# A minibinder against the bacterial ATP synthase gamma chain

The starting design is a 65-residue minibinder with an N-terminal loop and three helices. It lies against a helix near the N-terminus of its target, the gamma chain of a bacterial ATP synthase, and reaches across to neighbouring loops. All structures and effects on binding described here are estimates from computation, not measurements.

Target sequence: MATLRDIRRRINSVRSTQQITKAMKMVAAAKLRKAQEQLLNARPYSFRLGQLLSHVAAKTNRQLHPLLTVREPKNVCYVVVSGDRGLCGSFNSNVIRRTRQEIENQPSEVQVSLIAIGKKGYDHFSRRKYNILERYTNFFDRMKFDHAVEISSRIQQLYLKEELDRVFVIFNEFKSAAVQRVVVEQLLPIQPQLPEYEKYPVDYLYEPSPEKILDEICPKNLNIQIWRILLESYAAEQGARMVAMESATDNAEEMIYDLTLYYNKVRQATITKEIAEIVGGAEALRS

Starting design: DSFFDDDNNLTPTGEEFLKKAREEDPDEAELVEKMIEVVKSIPDPKEIMKLFEELIEEFLKKQDQ

Here is the predicted structure of the unmutated complex.
């Protein structure tokens, strides 16, 4: 049976933990709000640039730009986007598990490689028999568009040298503070969407040519897609961390309640026993 | 598991959490270490939370550069 002092100490330790998890939720919430502002700008731009690319590509042969060129998928790369840190529920494990599933679904003749964005994904795959081409870690809290350009440039280089035939990215898409969804998107070859011609003013010209316009916009499209994906993942991580910290805080509150009830029961039993011992001792003296 | 023992010292669970924080982000690990010192030195929960808000604000300013 635990002593009253032991139970009281346990209550105090759980309360101390609860206060730390409350504070960590506040930090994650602040980071999320900042990331949401950036994402509000990136998503519409990413969408509009994709539409422009699709419109121009529809007027040319898709094979005219190397980043649009489709070849037999012999070398497939997965870009896995995780965080650098834990304490975010299943955020990292979900994207890692999805990446393993996607690799396992590839035919055995396909050569699979990885690019790890985030320390958690890198640590997982580097300890196993995976071909990791590149690692990008420890940049999320100071993330700049230049980080997306750097990653994009390396992926483009590999694709243009025909070292990769398909490039997929696997990341947590931000839906809300409480909801994140793991998605798989094809980065390369770029997949043009069917253009909605009536949505674009027809008054602009393809000068000097559709091919030269593609030379400019294909790399920019990849840059902004990667930037959006990095922002999506960061926002999703902060949302997942908020939820994890809130849950930990709530669990601590329930434990404090239960321990307080147990404390009061033990205290009452102790008082009852002490009274019985006093009464019993007094009876013995009367004999 | 609890983060602190009955004497307000880190448990093995608390030590592992702090070790992981140091490995993942030294700046956030410093914040957590300061929070632990505040919890150990100050008995009033309201005062603890006020100090946490100040520490978090300083941490976020460093992140914003």
């Amino acid at each position: 049976m635990a002593t009253l002092r032991d139970i009281r100490r346990r209550i105090n330790s759980v309360r101390s933990t609860q206060q730390i998890t409350k504070a960590m939720k506040m930090v994650a919430a602040a980071k999320l709000r900042k990331a949401q502002e950036q994402l509000l700008n990136a998503r519409p731009y990413s969408f509009r640039l994709g539409q422009l690319l699709s419109h121009v590509a529809a007027k040319t042969n898709r094979q005219l730009h190397p980043l649009l060129t489709v070849r037999e998928p012999k070398n497939v790369c997965y870009v896995v986007v995780s965080g650098d840190r834990g304490l975010c529920g299943s955020f990292n494990s979900n994207v890692i598990r999805r990446t393993r599933q996607e690799i396992e679904n590839q035919p055995s003749e396909v050569q699979v490689s990885l690019i790890a964005i985030g320390k958690k994904g890198y640590d997982h795959f580097s300890r196993r028999k995976y071909n990791i081409l590149e690692r990008y870690t420890n940049f999320f809290d100071r993330m700049k568009f230049d980080h997306a350009v750097e990653i994009s440039s390396r992926i483009q280089q590999l694709y243009l040298k025909e070292e990769l035939d398909r490039v997929f990215v696997i990341f947590n898409e931000f839906k809300s503070a409480a909801v994140q969804r793991v998605v798989v998107e094809q980065l390369l070859p770029i997949q043009p969407q069917l253009p909605e011609y009536e949505k674009y003013p027809v008054d602009y010209l393809y000068e000097p040519s559709p091919e030269k316009i593609l030379d400019e916009i294909c790399p920019k499209n990849l840059n902004i897609q990667i930037w959006r994906i990095l922002l999506e993942s960061y926002a999703a991580e902060q949302g997942a961390r908020m939820v994890a910290m809130e849950s930990a805080t709530d669990n601590a509150e329930e434990m404090i309640y239960d321990l307080t009830l147990y404390y009061n029961k033990v205290r009452q039993a102790t008082i009852t026993k002490e009274i019985a011992e006093i009464v019993g001792g007094a009876e013995a003296l009367r004999s | 598991d609890s983060f602190f023992d009955d004497d307000n010292n880190l448990t093995p669970t608390g030590e592992e959490f702090l070790k992981k924080a140091r490995e993942e982000d030294p700046d956030e690990a410093e914040l957590v270490e300061k929070m632990i010192e505040v919890v150990k030195s100050i008995p009033d929960p309201k005062e603890i939370m006020k100090l946490f808000e100040e520490l978090i604000e300083e941490f976020l300013k460093k992140q914003d550069q």

The binder's F3, F4, M35, V39, I48, M49, F52, I56 and F59 cover the target helix from S16 to V27, while binder F17 rests on target M24 and L87. Around this largely nonpolar patch, binder D7, E28 and D64 form salt bridges with target R9, R85 and K34, respectively. Each step is compared with the reference, the best design up to that point.

Step 1. The replacements are I56->A/Q65->I. Binder I56 lies against target A23, M26 and V27, and Q65 has no lasting contact. If both go ahead, the reference is predicted to remain the better binder. The variant has no reliable pose. Alanine probably leaves a gap over the target helix, although the two replacements cannot be judged separately.

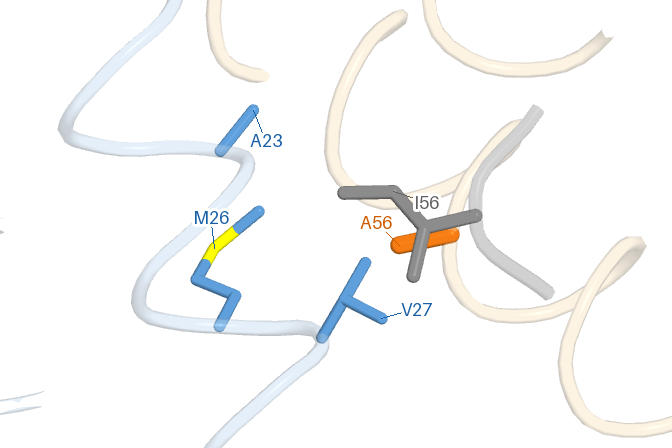
The I56->A site with target A23, M26 and V27; in all close-ups the old side chain is gray, the new one orange and the target's residues blue. Throughout, dashed lines are the polar contacts of just the one model drawn; some don't hold up in repeat predictions, and the text doesn't count them.

Step 2. In D7->S/E23->M, binder D7 starts with a salt bridge to target R9, and binder E23 only grazes target K119. With the pair in place, predicted binding is about the same as for the reference, which is retained. The pose is uncertain, so this gives only tentative evidence that the salt bridge is dispensable.

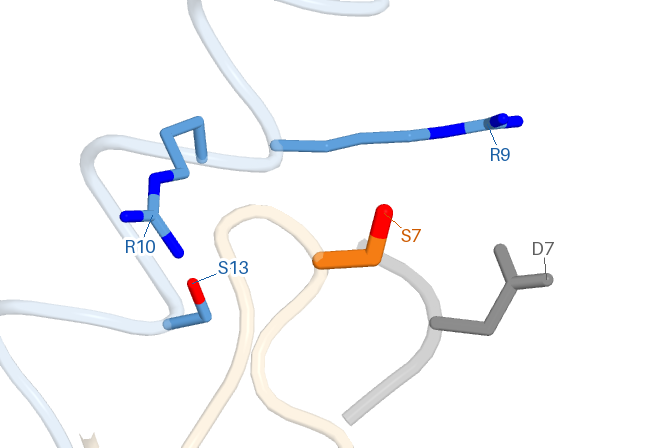
D7->S near target R9, R10 and S13, with the variant laid onto the earlier design's pose.

Step 3. The pair F17->L/E28->D alters the binder ring that rests on target M24 and L87 and the acid that pairs with target R85. Next to the reference, the variant is expected to bind worse. No dependable pose emerges. Both side chains become smaller, and either could fall short of its partners.

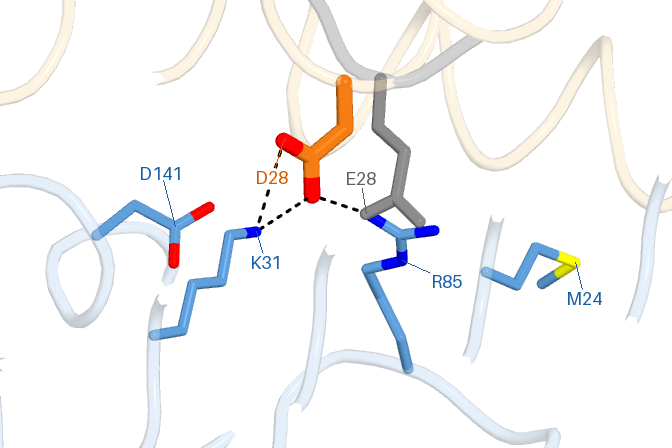
E28->D with target M24, K31, R85 and D141.

Step 4. The replacements are F3->H/E23->R. Binder F3 leans on target I20, while binder E23 sits at the fringe, by target K119. The computed result is weaker binding, and the variant's position is unresolved. Histidine may be too polar a partner for isoleucine, or arginine may be repelled by the lysine.

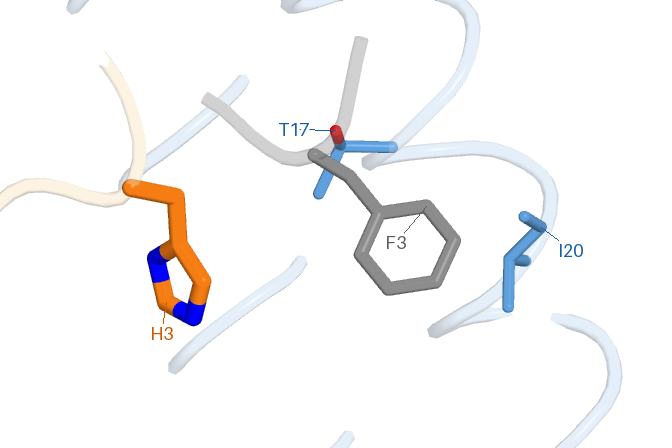
F3->H near target T17 and I20, with the variant laid onto the earlier design's pose.

Step 5. In E24->V/L60->D, binder E24 lies against target D84 and R85, and binder L60 brushes target A30. Following these replacements, the target is predicted to be bound worse than by the reference. No reliable pose shows why. Valine offers no polar group to a charged loop, and aspartate tends to destabilize helices, so either may contribute.

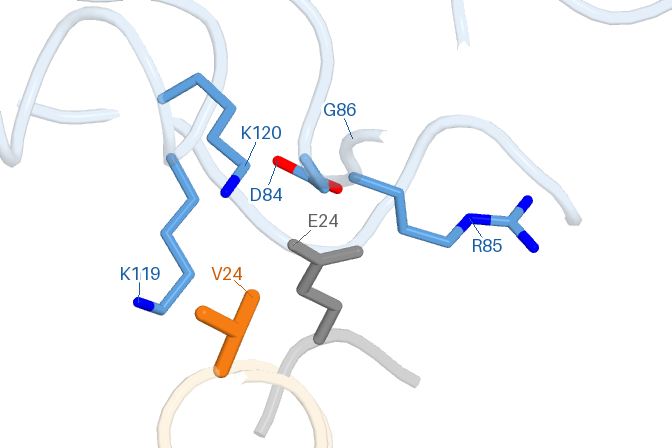
E24->V near target D84, R85, G86, K119 and K120, with the variant laid onto the earlier design's pose.

Step 6. The single replacement D25->Q acts on a binder loop, where the aspartate sits close to the like charge of target D141. It is predicted to be unfavorable for binding. The pose is uncertain, and the known contacts do not explain the loss: removing an apparent repulsion is not enough here.

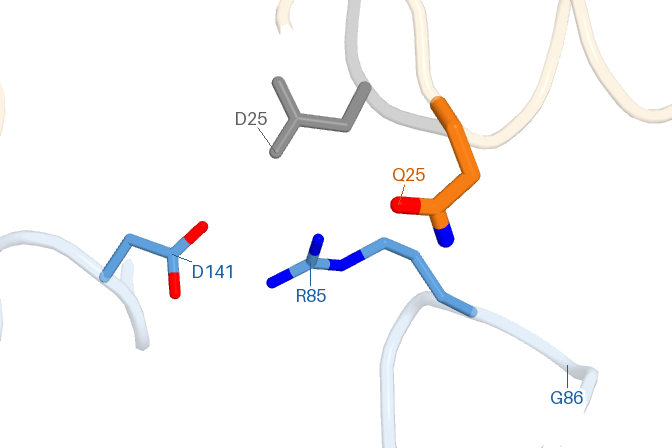
D25->Q near target R85, G86 and D141, with the variant laid onto the earlier design's pose.

Step 7. I56->K returns to the binder residue that covers target A23, M26 and V27. If it goes ahead, the reference is again expected to be the better binder. The variant cannot be placed with confidence, but a charge on this nonpolar patch would probably be costly to bury. Together with step 1, this suggests a need for hydrophobic bulk at position 56.

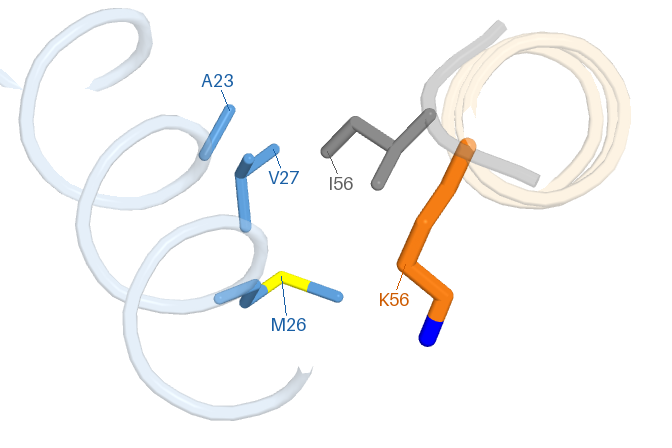
I56->K near target A23, M26 and V27, with the variant laid onto the earlier design's pose.

Step 8. The replacements are F17->Y/M49->W. Binder F17 touches target M24 and L87, and binder M49 touches target Q19. With both in place, predicted binding is far stronger, and the variant becomes the reference. Binder Y17 keeps the old contacts and adds target R85 and R241, while binder W49 spans target Q19 and M26. Elsewhere, binder M35 gains target I20, and the salt bridge from binder D7 to target R9 disappears. Tyrosine's hydroxyl plausibly suits the border between nonpolar and charged surface, and tryptophan covers more of the helix, but the credit belongs to the pair.

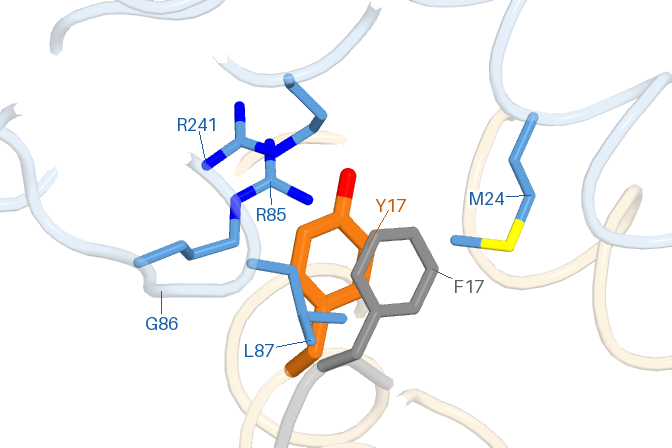
F17->Y with target M24, R85, G86, L87 and R241, with the old binder laid onto the new pose.

Step 9. In Y17->L/P45->L, binder Y17 begins against target M24, R85, L87 and R241, and binder P45 just reaches target Q19. Next to the reference, the variant is predicted to bind far worse. It has no trustworthy pose. Leucine at 17 also accompanies the loss in step 3, which hints that a ring matters, though losing the proline could also disturb the binder's third helix.

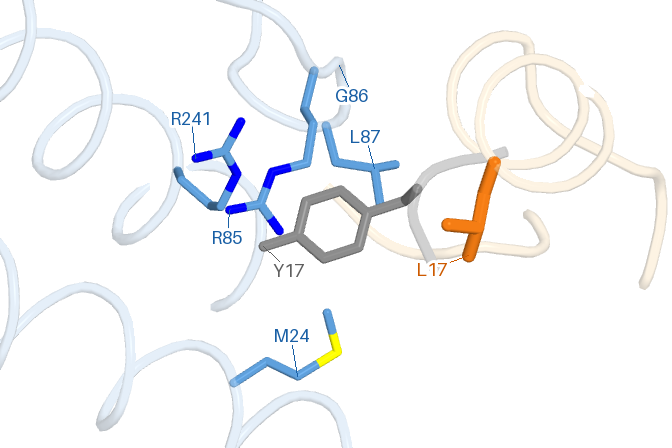
Y17->L near target M24, R85, G86, L87 and R241, with the variant laid onto the earlier design's pose.

Step 10. K20->E/E24->T changes neighbouring turns of the binder's first helix. Binder K20 lies against target D84, R85 and K119. Binder E24 forms a salt bridge with target R85 and touches N138, but is close to the acidic D84 and D141. The computed result is much stronger binding, making this variant the reference. Binder E20 now forms a salt bridge with target K120, hydrogen-bonds to the backbone of G86 and rests on R85. Binder T24 lies against target D84 and R85, and binder F3 and F4 gain contacts along the target helix. The pair probably improves the match of charges, placing an acid among basic residues and withdrawing one from acidic neighbours. Neither replacement is tested alone.

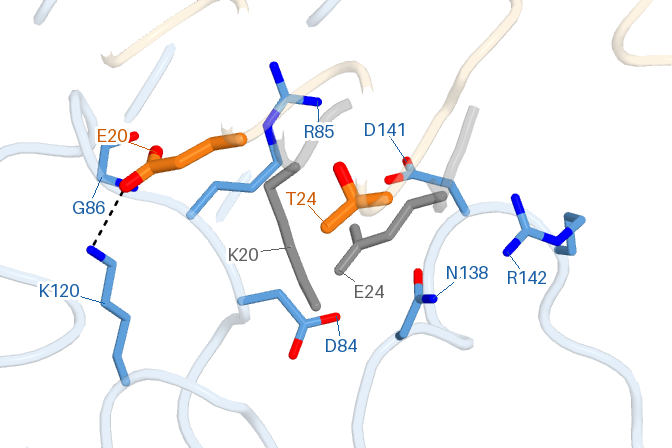
K20->E/E24->T with target D84, R85, G86, K120, N138, D141 and R142.

Step 11. The replacements are E23->A/D25->N. The backbone of binder E23 hydrogen-bonds to target N138, while binder D25 pairs with target K31 and presses against D141. Following the change, the target is expected to be bound about equally well, and the reference stands. Alanine keeps the backbone bond, which needs no particular side chain. Binder N25 gives up the salt bridge but hydrogen-bonds to target D141, while binder E28 now lies near that acid. These gains and losses may cancel.

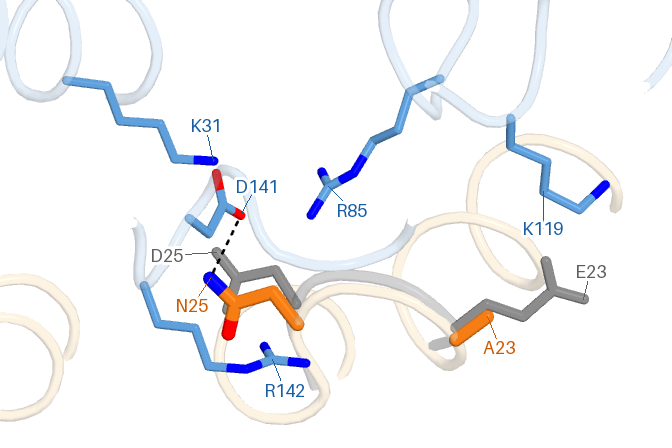
E23->A/D25->N with target K31, R85, K119, D141 and R142.

Step 12. E28->D, this time alone, shortens a binder side chain that touches target V27 and forms salt bridges with K31 and R85. It is predicted to be strongly unfavorable for binding. Aspartate keeps both bridges, but loses target V27 and lies close to the like charge of D141. Binder F3 also loses target T17 and I20. Glutamate's extra methylene apparently supplies packing and positions the charge, so keeping the salt bridges is not sufficient.

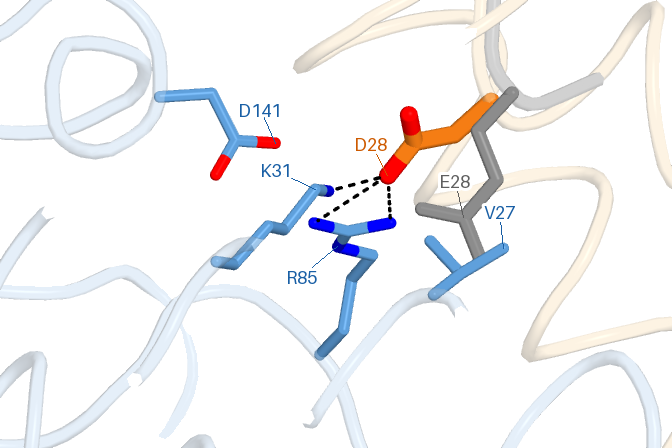
E28->D with target V27, K31, R85 and D141.

Step 13. I48->R replaces a binder residue that rests against target Q19. If it goes ahead, the reference is predicted to be outperformed, so the variant takes its place. Binder R48 hydrogen-bonds to target S16 and Q19. The binder's N-terminal loop also changes its contacts, with D6 gaining a hydrogen bond to target S13 as F4 and D5 lose their backbone bonds to it. A long hydrogen-bond donor seems to suit this polar stretch of helix better than isoleucine does.

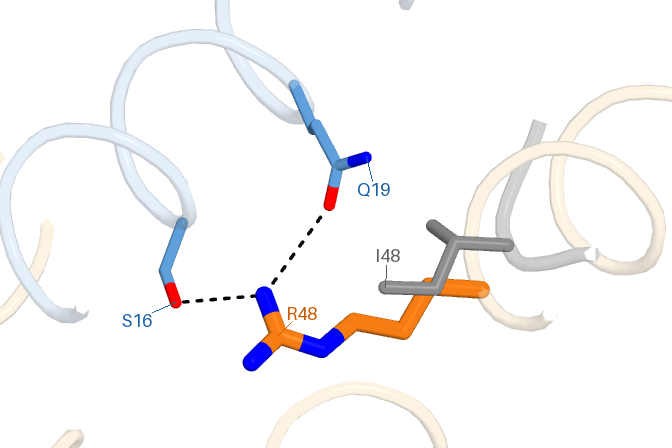
I48->R with target S16 and Q19.

Step 14. R48->K exchanges the binder arginine that bonds to target S16 and Q19 for another basic residue. With lysine in place, modelled binding is about the same, and arginine is retained. Binder K48 keeps the hydrogen bond to target S16 but not the one to Q19, suggesting that a long donor reaching the serine is enough.

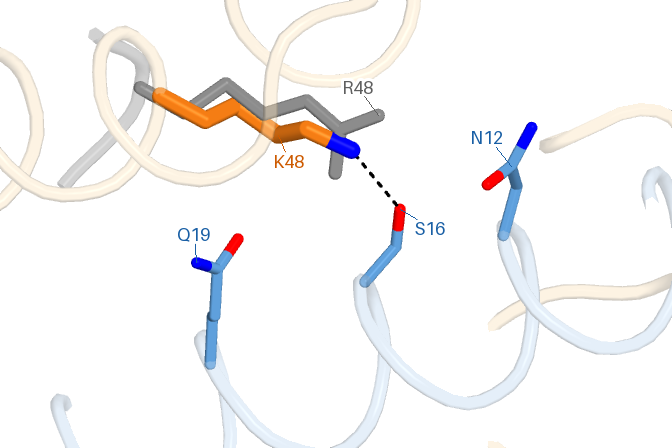
R48->K with target N12, S16 and Q19.

The best design overall is that of step 13, carrying F17->Y/K20->E/E24->T/I48->R/M49->W. It is predicted to bind far better than the starting design, and its interface is modelled with confidence.

Final design: DSFFDDDNNLTPTGEEYLKEARETDPDEAELVEKMIEVVKSIPDPKERWKLFEELIEEFLKKQDQ

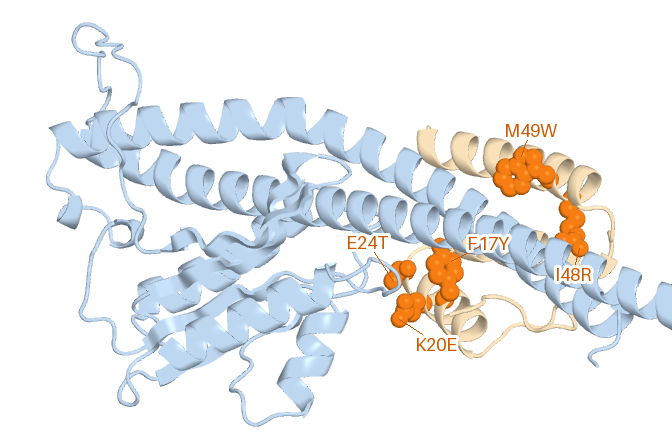
The final complex, with the target pale blue, the binder pale orange and the side chains that differ from the start as orange spheres.

The predictions favor a binder that covers target I20, A23, M24, M26 and V27 with substantial hydrophobic side chains. Binder F3, F4, V32, M35, W49, F52, I56 and F59 provide this cover, though most are not tested individually. Position 17 appears to need an aromatic ring, and in the final model its tyrosine lies on target M24 and L87 while hydrogen-bonding to R85.

Around that core, the predictions favor glutamate at binder position 28, between target K31 and R85, and arginine or lysine at 48, facing target S16. They also favor glutamate at 20, by target K120, combined with a small, neutral threonine at 24, by target D84. They argue against a charge at 56, aspartate at 28 and glutamine at 25. Less firmly, because other replacements accompany them, they also argue against alanine at 56 and leucine at 17.